# Nanobody mutants against a bacterial polymerase nucleotidyl transferase domain-containing protein

The target was a bacterial polymerase nucleotidyl transferase domain-containing protein.

Target sequence: MRRSKLQESILSMVEMKRIEALGRQIADRFRPERIILFGSYANGQPTEDSDVDLLVILPFEGYPFRVASAILSATNPDFAVDVLARTPEQIEQRLALGNDFIQEILEQGKVLHEATNAGMGK

Starting nanobody, numbered sequentially along the chain: QVQLQESGGGLVQAGGSLRLSCAASGSLSRFPSMGWYRQAPGKEREQVAGILGNVPLNYADSVKGRFTISRDNDTVYLQMNSLKPEDTAVYYCAAYGLSRRRPGTSDVYWGQGTQVTVSS

Predicted starting complex, target first:
């Protein structure tokens, strides 16, 4: 009984390996600056109802919610994901204005992907 | 420096079609975010359509159902059908990438533009 209930809980929550695989898929296709997992899957106790929360920092023009929809449409994950899409400039602006939400994500989130400066013009 | 080159513009009768192409010096794979813009005489430049990876987005209301953005690894396209005189403009390709000179920022690269003229 205990093993069965634990197995059911594990199977109903998203495994970290699947989240990391989604991160690699986004990184390969959209070449973001960073992908940061935040919310309960990063630093809390997720439940069956918890979304996987991703901050995707990348260059784009247009409304962030449309970019987030495009990322989800292209990757088509089979688990609940909430994507926040922001440009690097949008992140800098919000930090300069003292945005606690963005600061918490950057400080407490789990970095799934980060572009390196090692490739700058070499 | 990245250079974008548009082609495919020209003179066309109303109701006709044109296909614009935009190629980069080098591969477009480093620019997942790209778009088409246009500027008519005396007007502000406006976004016609964007594309993220292979996912189209941000079609201007005035072109929905008539224009289609798409891309392959080397070229981004704008298929323009049912052209109207008000579509007359210089069309520009744009690409958005991470800055290599200023880490943590973006760069935008513009083509020189291609003229589209739709006669009535």

All structures and binding outcomes below came from computation, not experiment.

## 1. L57I/R100V

The L57I/R100V mutant was predicted to bind better than the starting design and became the reference. In CDR2, Leu57 had packed against the target's helical Arg66, whereas Ile57 lightly brushed target Glu61, Arg66, Val67 and Ala70. CDR3 position 100 made no steady contact with either side chain. Binder Pro32 gained packing on target Arg31, while binder Asn58 lost its hydrogen bond to the target's Glu61 backbone. These changes did not clearly explain the gain.

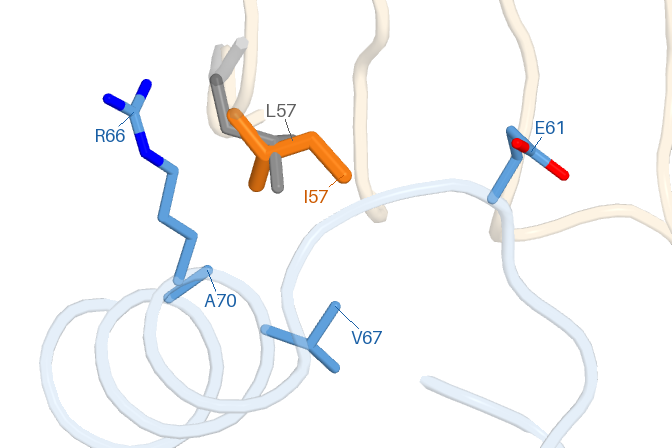
L57I near target Glu61, Arg66, Val67 and Ala70, with the old side chain gray, the new one orange and target residues blue. Dashes in these pictures mark polar contacts in a single prediction; the text follows the consensus of the predictions, so the two can differ.

## 2. S33L/V55F

S33L/V55F was a large predicted regression from the reference. Ser33 in CDR1 had rested against target Phe60, and Val55 in CDR2 against target Ala70. The mutant could not be placed reliably on the target. Both swaps added bulk, so crowding at either site was plausible.

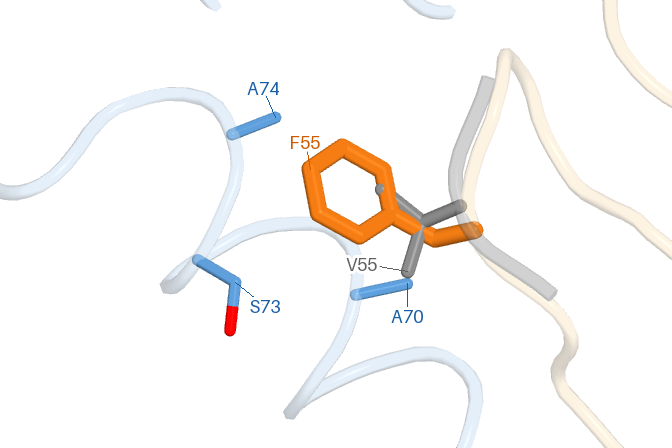
V55F near target Ala70, Ser73 and Ala74.

## 3. V55I/L98E

Once V55I/L98E was made, the modelled interaction was severely undermined, and no convincing binding mode remained. Ile55 enlarged the side chain facing target Ala70. In CDR3, Leu98 had packed on target Glu33 and Pro59, so glutamate may have both sacrificed nonpolar contact and repelled Glu33. Neither swap was tested alone.

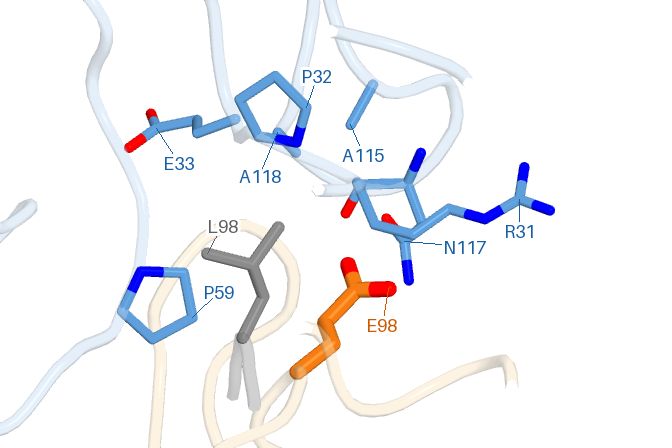
L98E near target Arg31, Glu33 and Pro59.

## 4. V55P/T105Q

With V55P/T105Q, the binder was expected to bind far worse, and its placement became uncertain. Proline replaced the valine on target Ala70 and may have distorted CDR2 by constraining its backbone. Glutamine lengthened a CDR3 residue that had only grazed target Pro88 and Glu89, and could also have contributed.

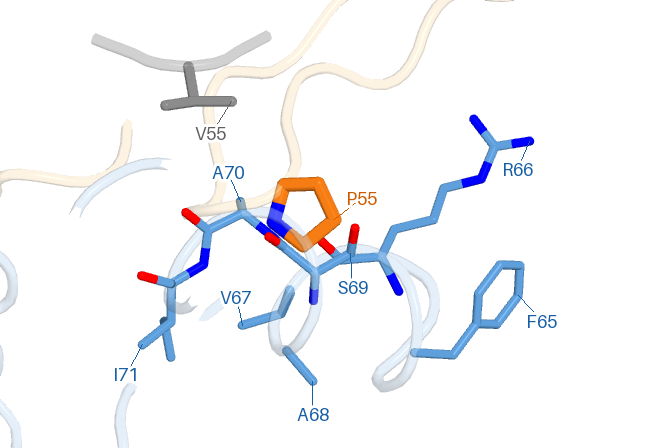
V55P near target Arg66, Val67 and Ala70.

## 5. G97T/T105G

For G97T/T105G, predicted affinity was roughly maintained, and the reference was kept. Before and after the swaps, CDR3 position 97 barely reached target Pro59, and position 105 skimmed target Pro88 and Glu89. Binder Ser33 gained a hydrogen bond to the target's Pro59 backbone without net benefit. The Thr105 side chain appeared dispensable in this pairing.

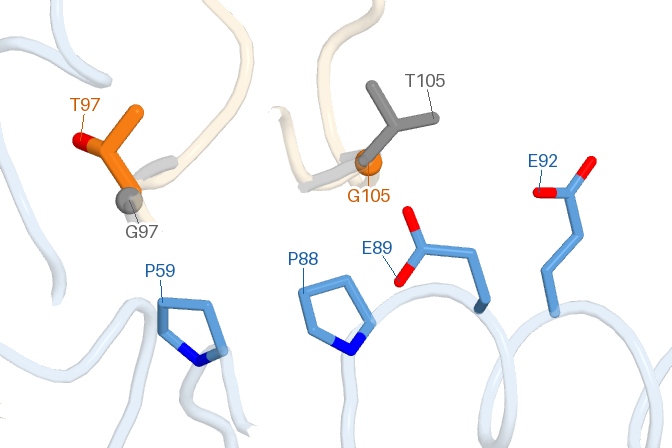
G97T/T105G near target Pro59, Pro88, Glu89 and Glu92.

## 6. S29T/S106T

The S29T/S106T interface was predicted to be weaker than that of the reference. In CDR1, Thr29 made only glancing contact with target Arg31, as serine had. In CDR3, Thr106 retained the backbone and side-chain hydrogen bonds to target Glu89 and added packing on target Pro59. However, binder Pro32 lost its contact with target Arg31, which may have outweighed that addition.

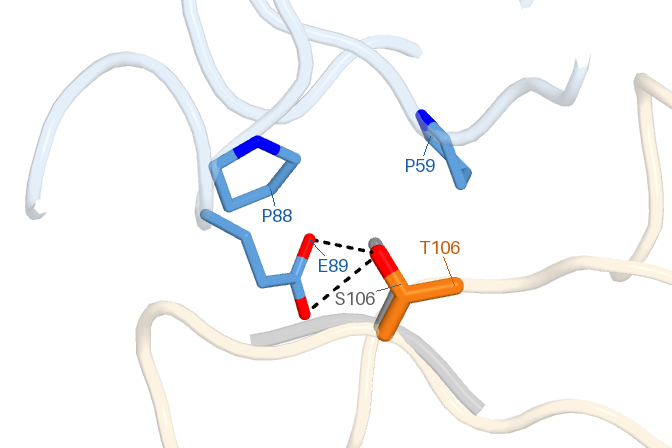
S106T near target Pro59, Pro88 and Glu89.

## 7. S33R

S33R alone marked a steep predicted decline from the reference, leaving no dependable model of the complex. Binder Ser33 had lain against Phe60 in the target's Pro59–Tyr63 loop. Although arginine might in principle pair with nearby target Glu61, it was probably too large for this site.

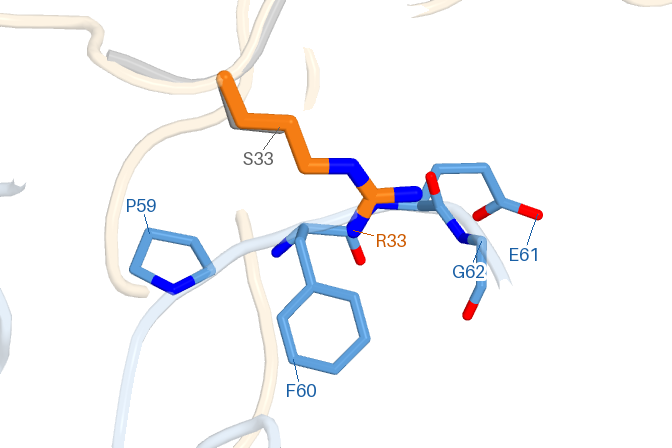
S33R near target Pro59, Phe60, Glu61 and Gly62.

## 8. G104K

G104K strengthened the modelled interaction, and this mutant became the reference. Gly104 in CDR3 had scarcely touched target Glu33 and Pro88, whereas lysine packed against Glu33 on a target strand. The added contact, perhaps helped by the acidic neighbor, apparently outweighed the proximity of the like-charged target Arg34.

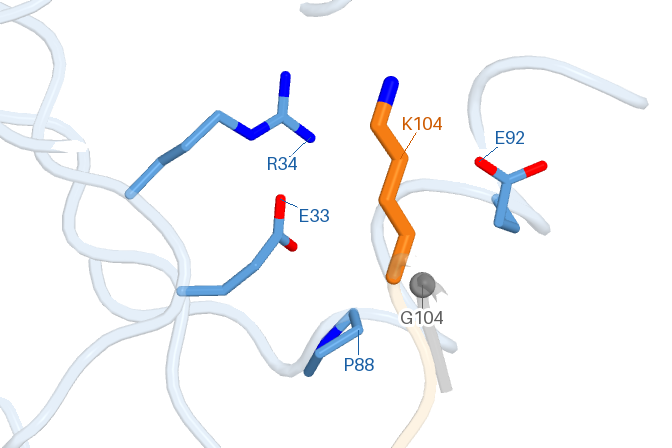
G104K near target Glu33, Arg34, Pro88 and Glu92.

## 9. I57P

With I57P, the binder was expected to bind much more weakly, and no reliable binding mode emerged. In the reference, binder Ile57 packed on target Arg66. Proline shortens that nonpolar reach, removes the backbone NH and restricts loop geometry, any of which could have unseated CDR2.

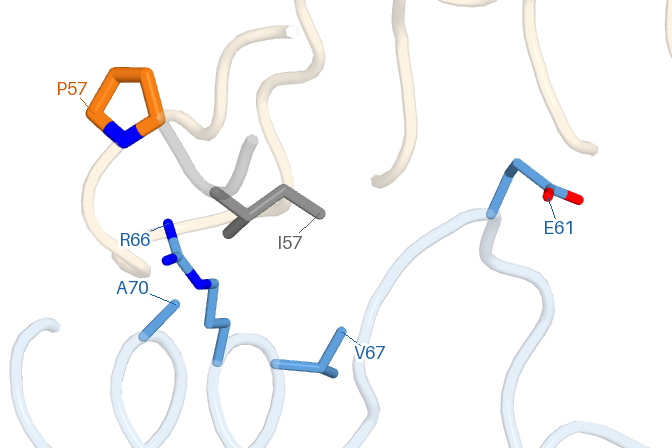
I57P near target Glu61, Arg66, Val67 and Ala70.

## 10. P32Y/T105Y

Predicted affinity worsened sharply with P32Y/T105Y, and the mutant had no well-defined position on the target. Pro32 in CDR1 had packed on target Phe30 and Arg31, while binder Thr105 lay at the fringe of target Pro88 and Glu89. Either aromatic ring may have been too bulky, or CDR1 may have needed proline's rigidity.

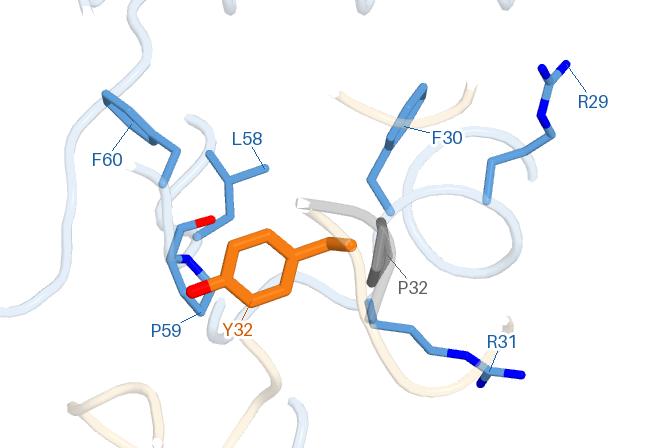
P32Y near target Phe30, Arg31 and Pro59.

## 11. R101H

The R101H mutant was predicted to bind about as well as the reference and was not carried forward. Neither arginine nor histidine at this CDR3 position engaged the target steadily, consistent with the swap having little effect.

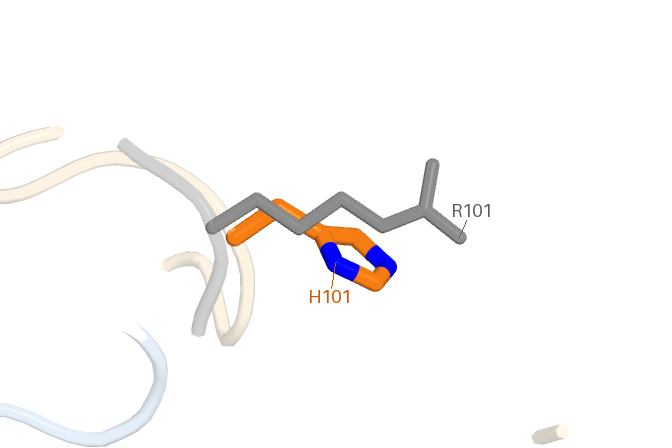
R101H, with no target residue close enough to be drawn.

## 12. I57L

I57L, which restored the original residue, was a predicted step back from the reference. Binder Ile57 had packed on target Arg66, but leucine held no steady contact. Binder Pro32 traded target Phe30 for Pro59, and binder Asn58 gained a hydrogen bond to target Arg66. Because the two side chains are isomers, the result suggested that isoleucine's branching near the backbone suited this site better.

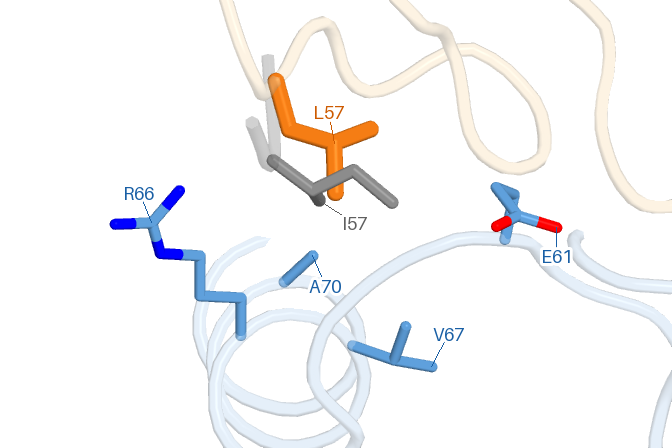
I57L near target Glu61, Arg66, Val67 and Ala70.

## 13. Y96L/G97V

Once Y96L/G97V was made, the computed interaction was stronger, and this mutant became the reference. In CDR3, Leu96 kept tyrosine's packing on target Pro59 and Glu61 and added Phe60. Val97 reached target Met120, where glycine had merely grazed target Pro59.

Elsewhere, binder Ser33 exchanged packing on target Phe60 for a hydrogen bond to the Pro59 backbone. Framework Tyr37 of the binder hydrogen-bonded to target Glu61, and CDR2 Leu52 gained contact with target Leu58. Together, the two aliphatic residues may have let the target loop seat more closely.

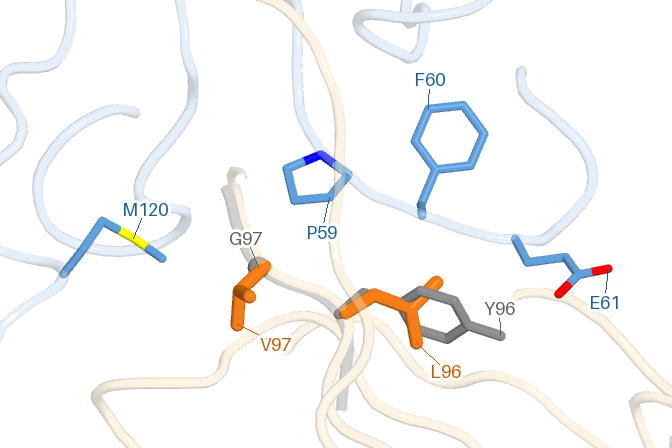
Y96L/G97V near target Pro59, Phe60, Glu61 and Met120.

## 14. S33Q/L52I

With S33Q/L52I, the binder was expected to bind far worse than the reference, and it shifted on the target. Gln33 packed on target Phe60 but lacked serine's hydrogen bond to the Pro59 backbone. Ile52 kept target Phe30 and Val67 but lost Leu58 and Ala70. Binder Gln47 lost its hydrogen bond to the target's Glu61 backbone, and binder Ile57 lost both its packing on target Gly62 and its backbone pairing with target Tyr63. A poorer fit at either swapped position could have spread across the interface.

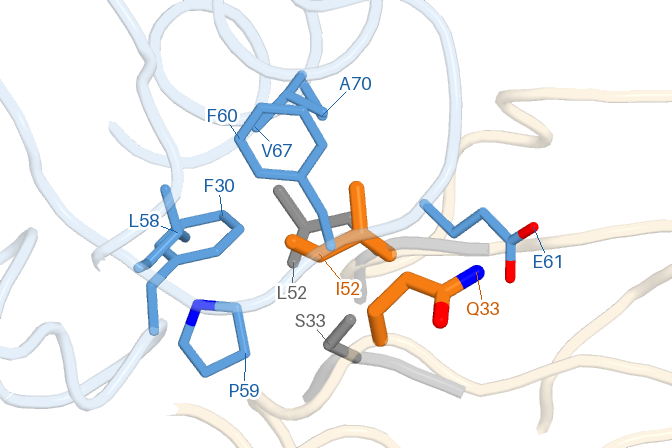
S33Q/L52I near target Phe30, Leu58, Pro59, Phe60, Val67 and Ala70.

## 15. P32N/L96R

Modelled affinity fell markedly with P32N/L96R. Asn32 gave up proline's packing on target Phe30, instead hydrogen-bonding to its backbone and contacting target Arg31. Arg96 still packed on target Pro59 and Phe60 and formed a salt bridge with Glu61. The binder moved, bringing its Val55 onto target Phe30, and its Ser33, Tyr37 and Gln47 lost their hydrogen bonds to the target loop. The new polar contacts apparently could not compensate for that network.

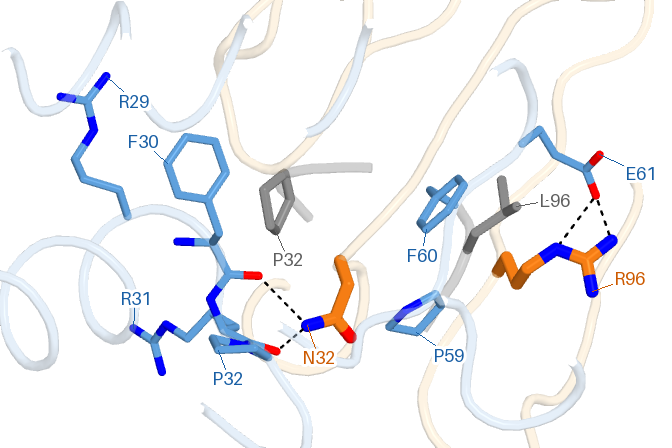
P32N/L96R near target Phe30, Arg31, Pro59, Phe60 and Glu61.

## 16. Y109F

For Y109F, predicted binding was essentially unchanged, and the reference was retained. Neither residue at this CDR3 position made a persistent target contact, so the hydroxyl group probably contributed little.

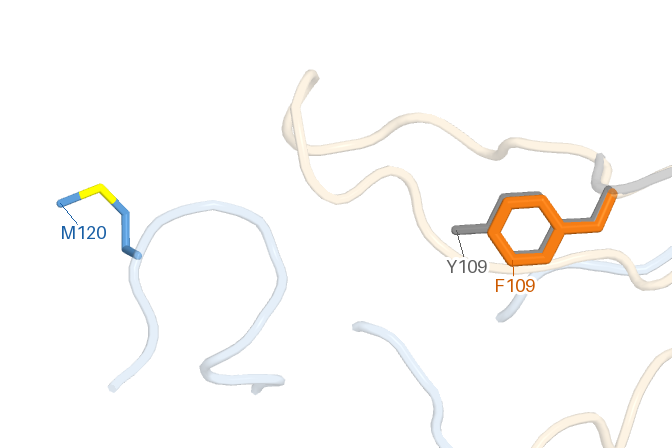
Y109F near target Met120.

## 17. S33D/V97I

S33D/V97I was a major predicted setback from the reference and gave no credible docked arrangement. Binder Ser33 had hydrogen-bonded to the target's Pro59 backbone. Aspartate cannot ordinarily donate such a bond, and it brought negative charge near target Glu61. Ile97 enlarged the residue packed on target Met120, but its share of the loss was unresolved.

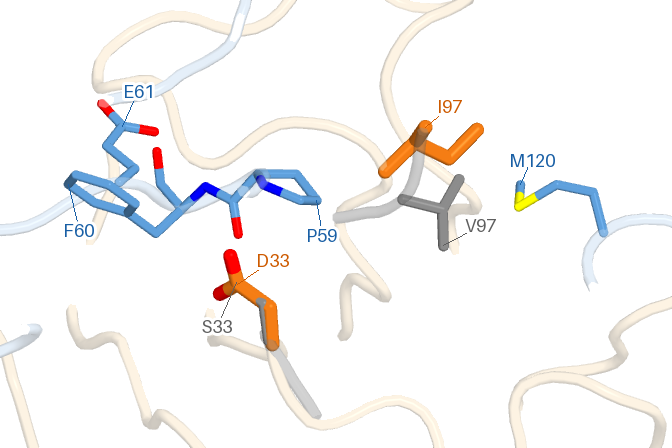
S33D/V97I near target Pro59, Phe60, Glu61 and Met120.

## 18. I57L

When I57L was made again, now alongside Leu96 and Val97, the modelled interaction was greatly weakened. Binder Ile57 had packed on target Gly62, Arg66 and Val67 and formed a backbone-to-backbone hydrogen bond with target Tyr63. Leucine only brushed target Glu61, Val67 and Ala70. Binder Asn58 gained a hydrogen bond to the target's Glu61 backbone, but binder Gln47 lost its hold on Glu61, and binder Leu52 left target Ala70. The penalty probably exceeded that in mutant 12 because more contacts now depended on isoleucine.

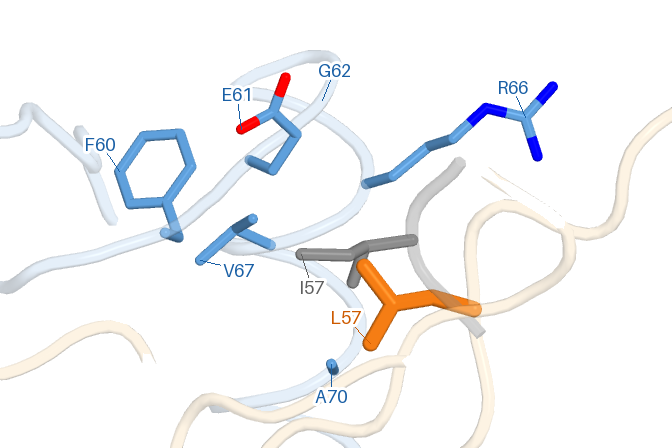
I57L near target Glu61, Gly62, Arg66, Val67 and Ala70.

## Final design

Mutant 13 was the best overall, carrying L57I/Y96L/G97V/R100V/G104K. It was predicted to bind far better than the starting nanobody, with a confidently modelled interface.

Final sequence: QVQLQESGGGLVQAGGSLRLSCAASGSLSRFPSMGWYRQAPGKEREQVAGILGNVPINYADSVKGRFTISRDNDTVYLQMNSLKPEDTAVYYCAALVLSVRRPKTSDVYWGQGTQVTVSS

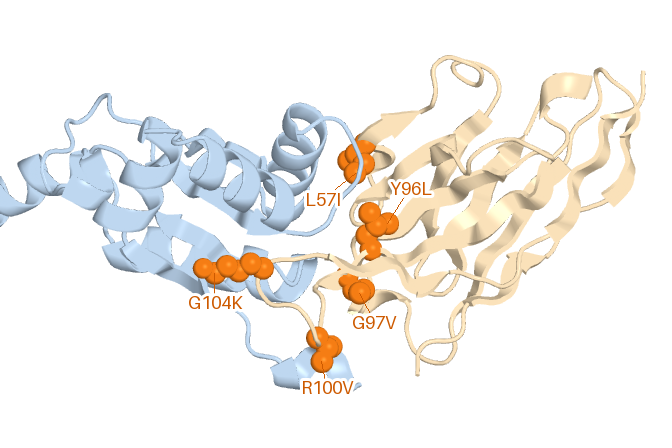
The whole final complex, with the target pale blue, the binder pale orange and side chains that differ from the start as orange spheres.

## What the predictions favored

The predictions favored a close fit around the target's Pro59–Tyr63 loop. Binder Leu96 packed along it, while small Ser33 hydrogen-bonded to the Pro59 backbone and framework Tyr37 and Gln47 bonded to Glu61. Isoleucine at binder position 57, the best-supported preference, linked this loop to the helix bearing target Arg66 and Val67.

Nonpolar binder side chains covered the neighboring target surface: Pro32 on Phe30, Leu52 on Phe30, Leu58, Val67 and Ala70, and Val55 on Ala70. In CDR3, Leu98 lay on target Glu33 and Pro59, and Val97 and Val100 met target Met120. Binder Ser106 hydrogen-bonded to target Glu89. Lysine was preferred to glycine at binder position 104, where it finally packed on target Glu92, still near target Arg34.

The predictions argued directly against leucine or proline at binder position 57 and arginine at 33, and every other enlargement of Ser33 also accompanied a large loss. Replacing binder Pro32, Leu52 or Val55, or placing charge at 96 or 98, likewise looked unfavorable, although those swaps were tested only in pairs. Conservative swaps at binder positions 101 and 109 made little predicted difference.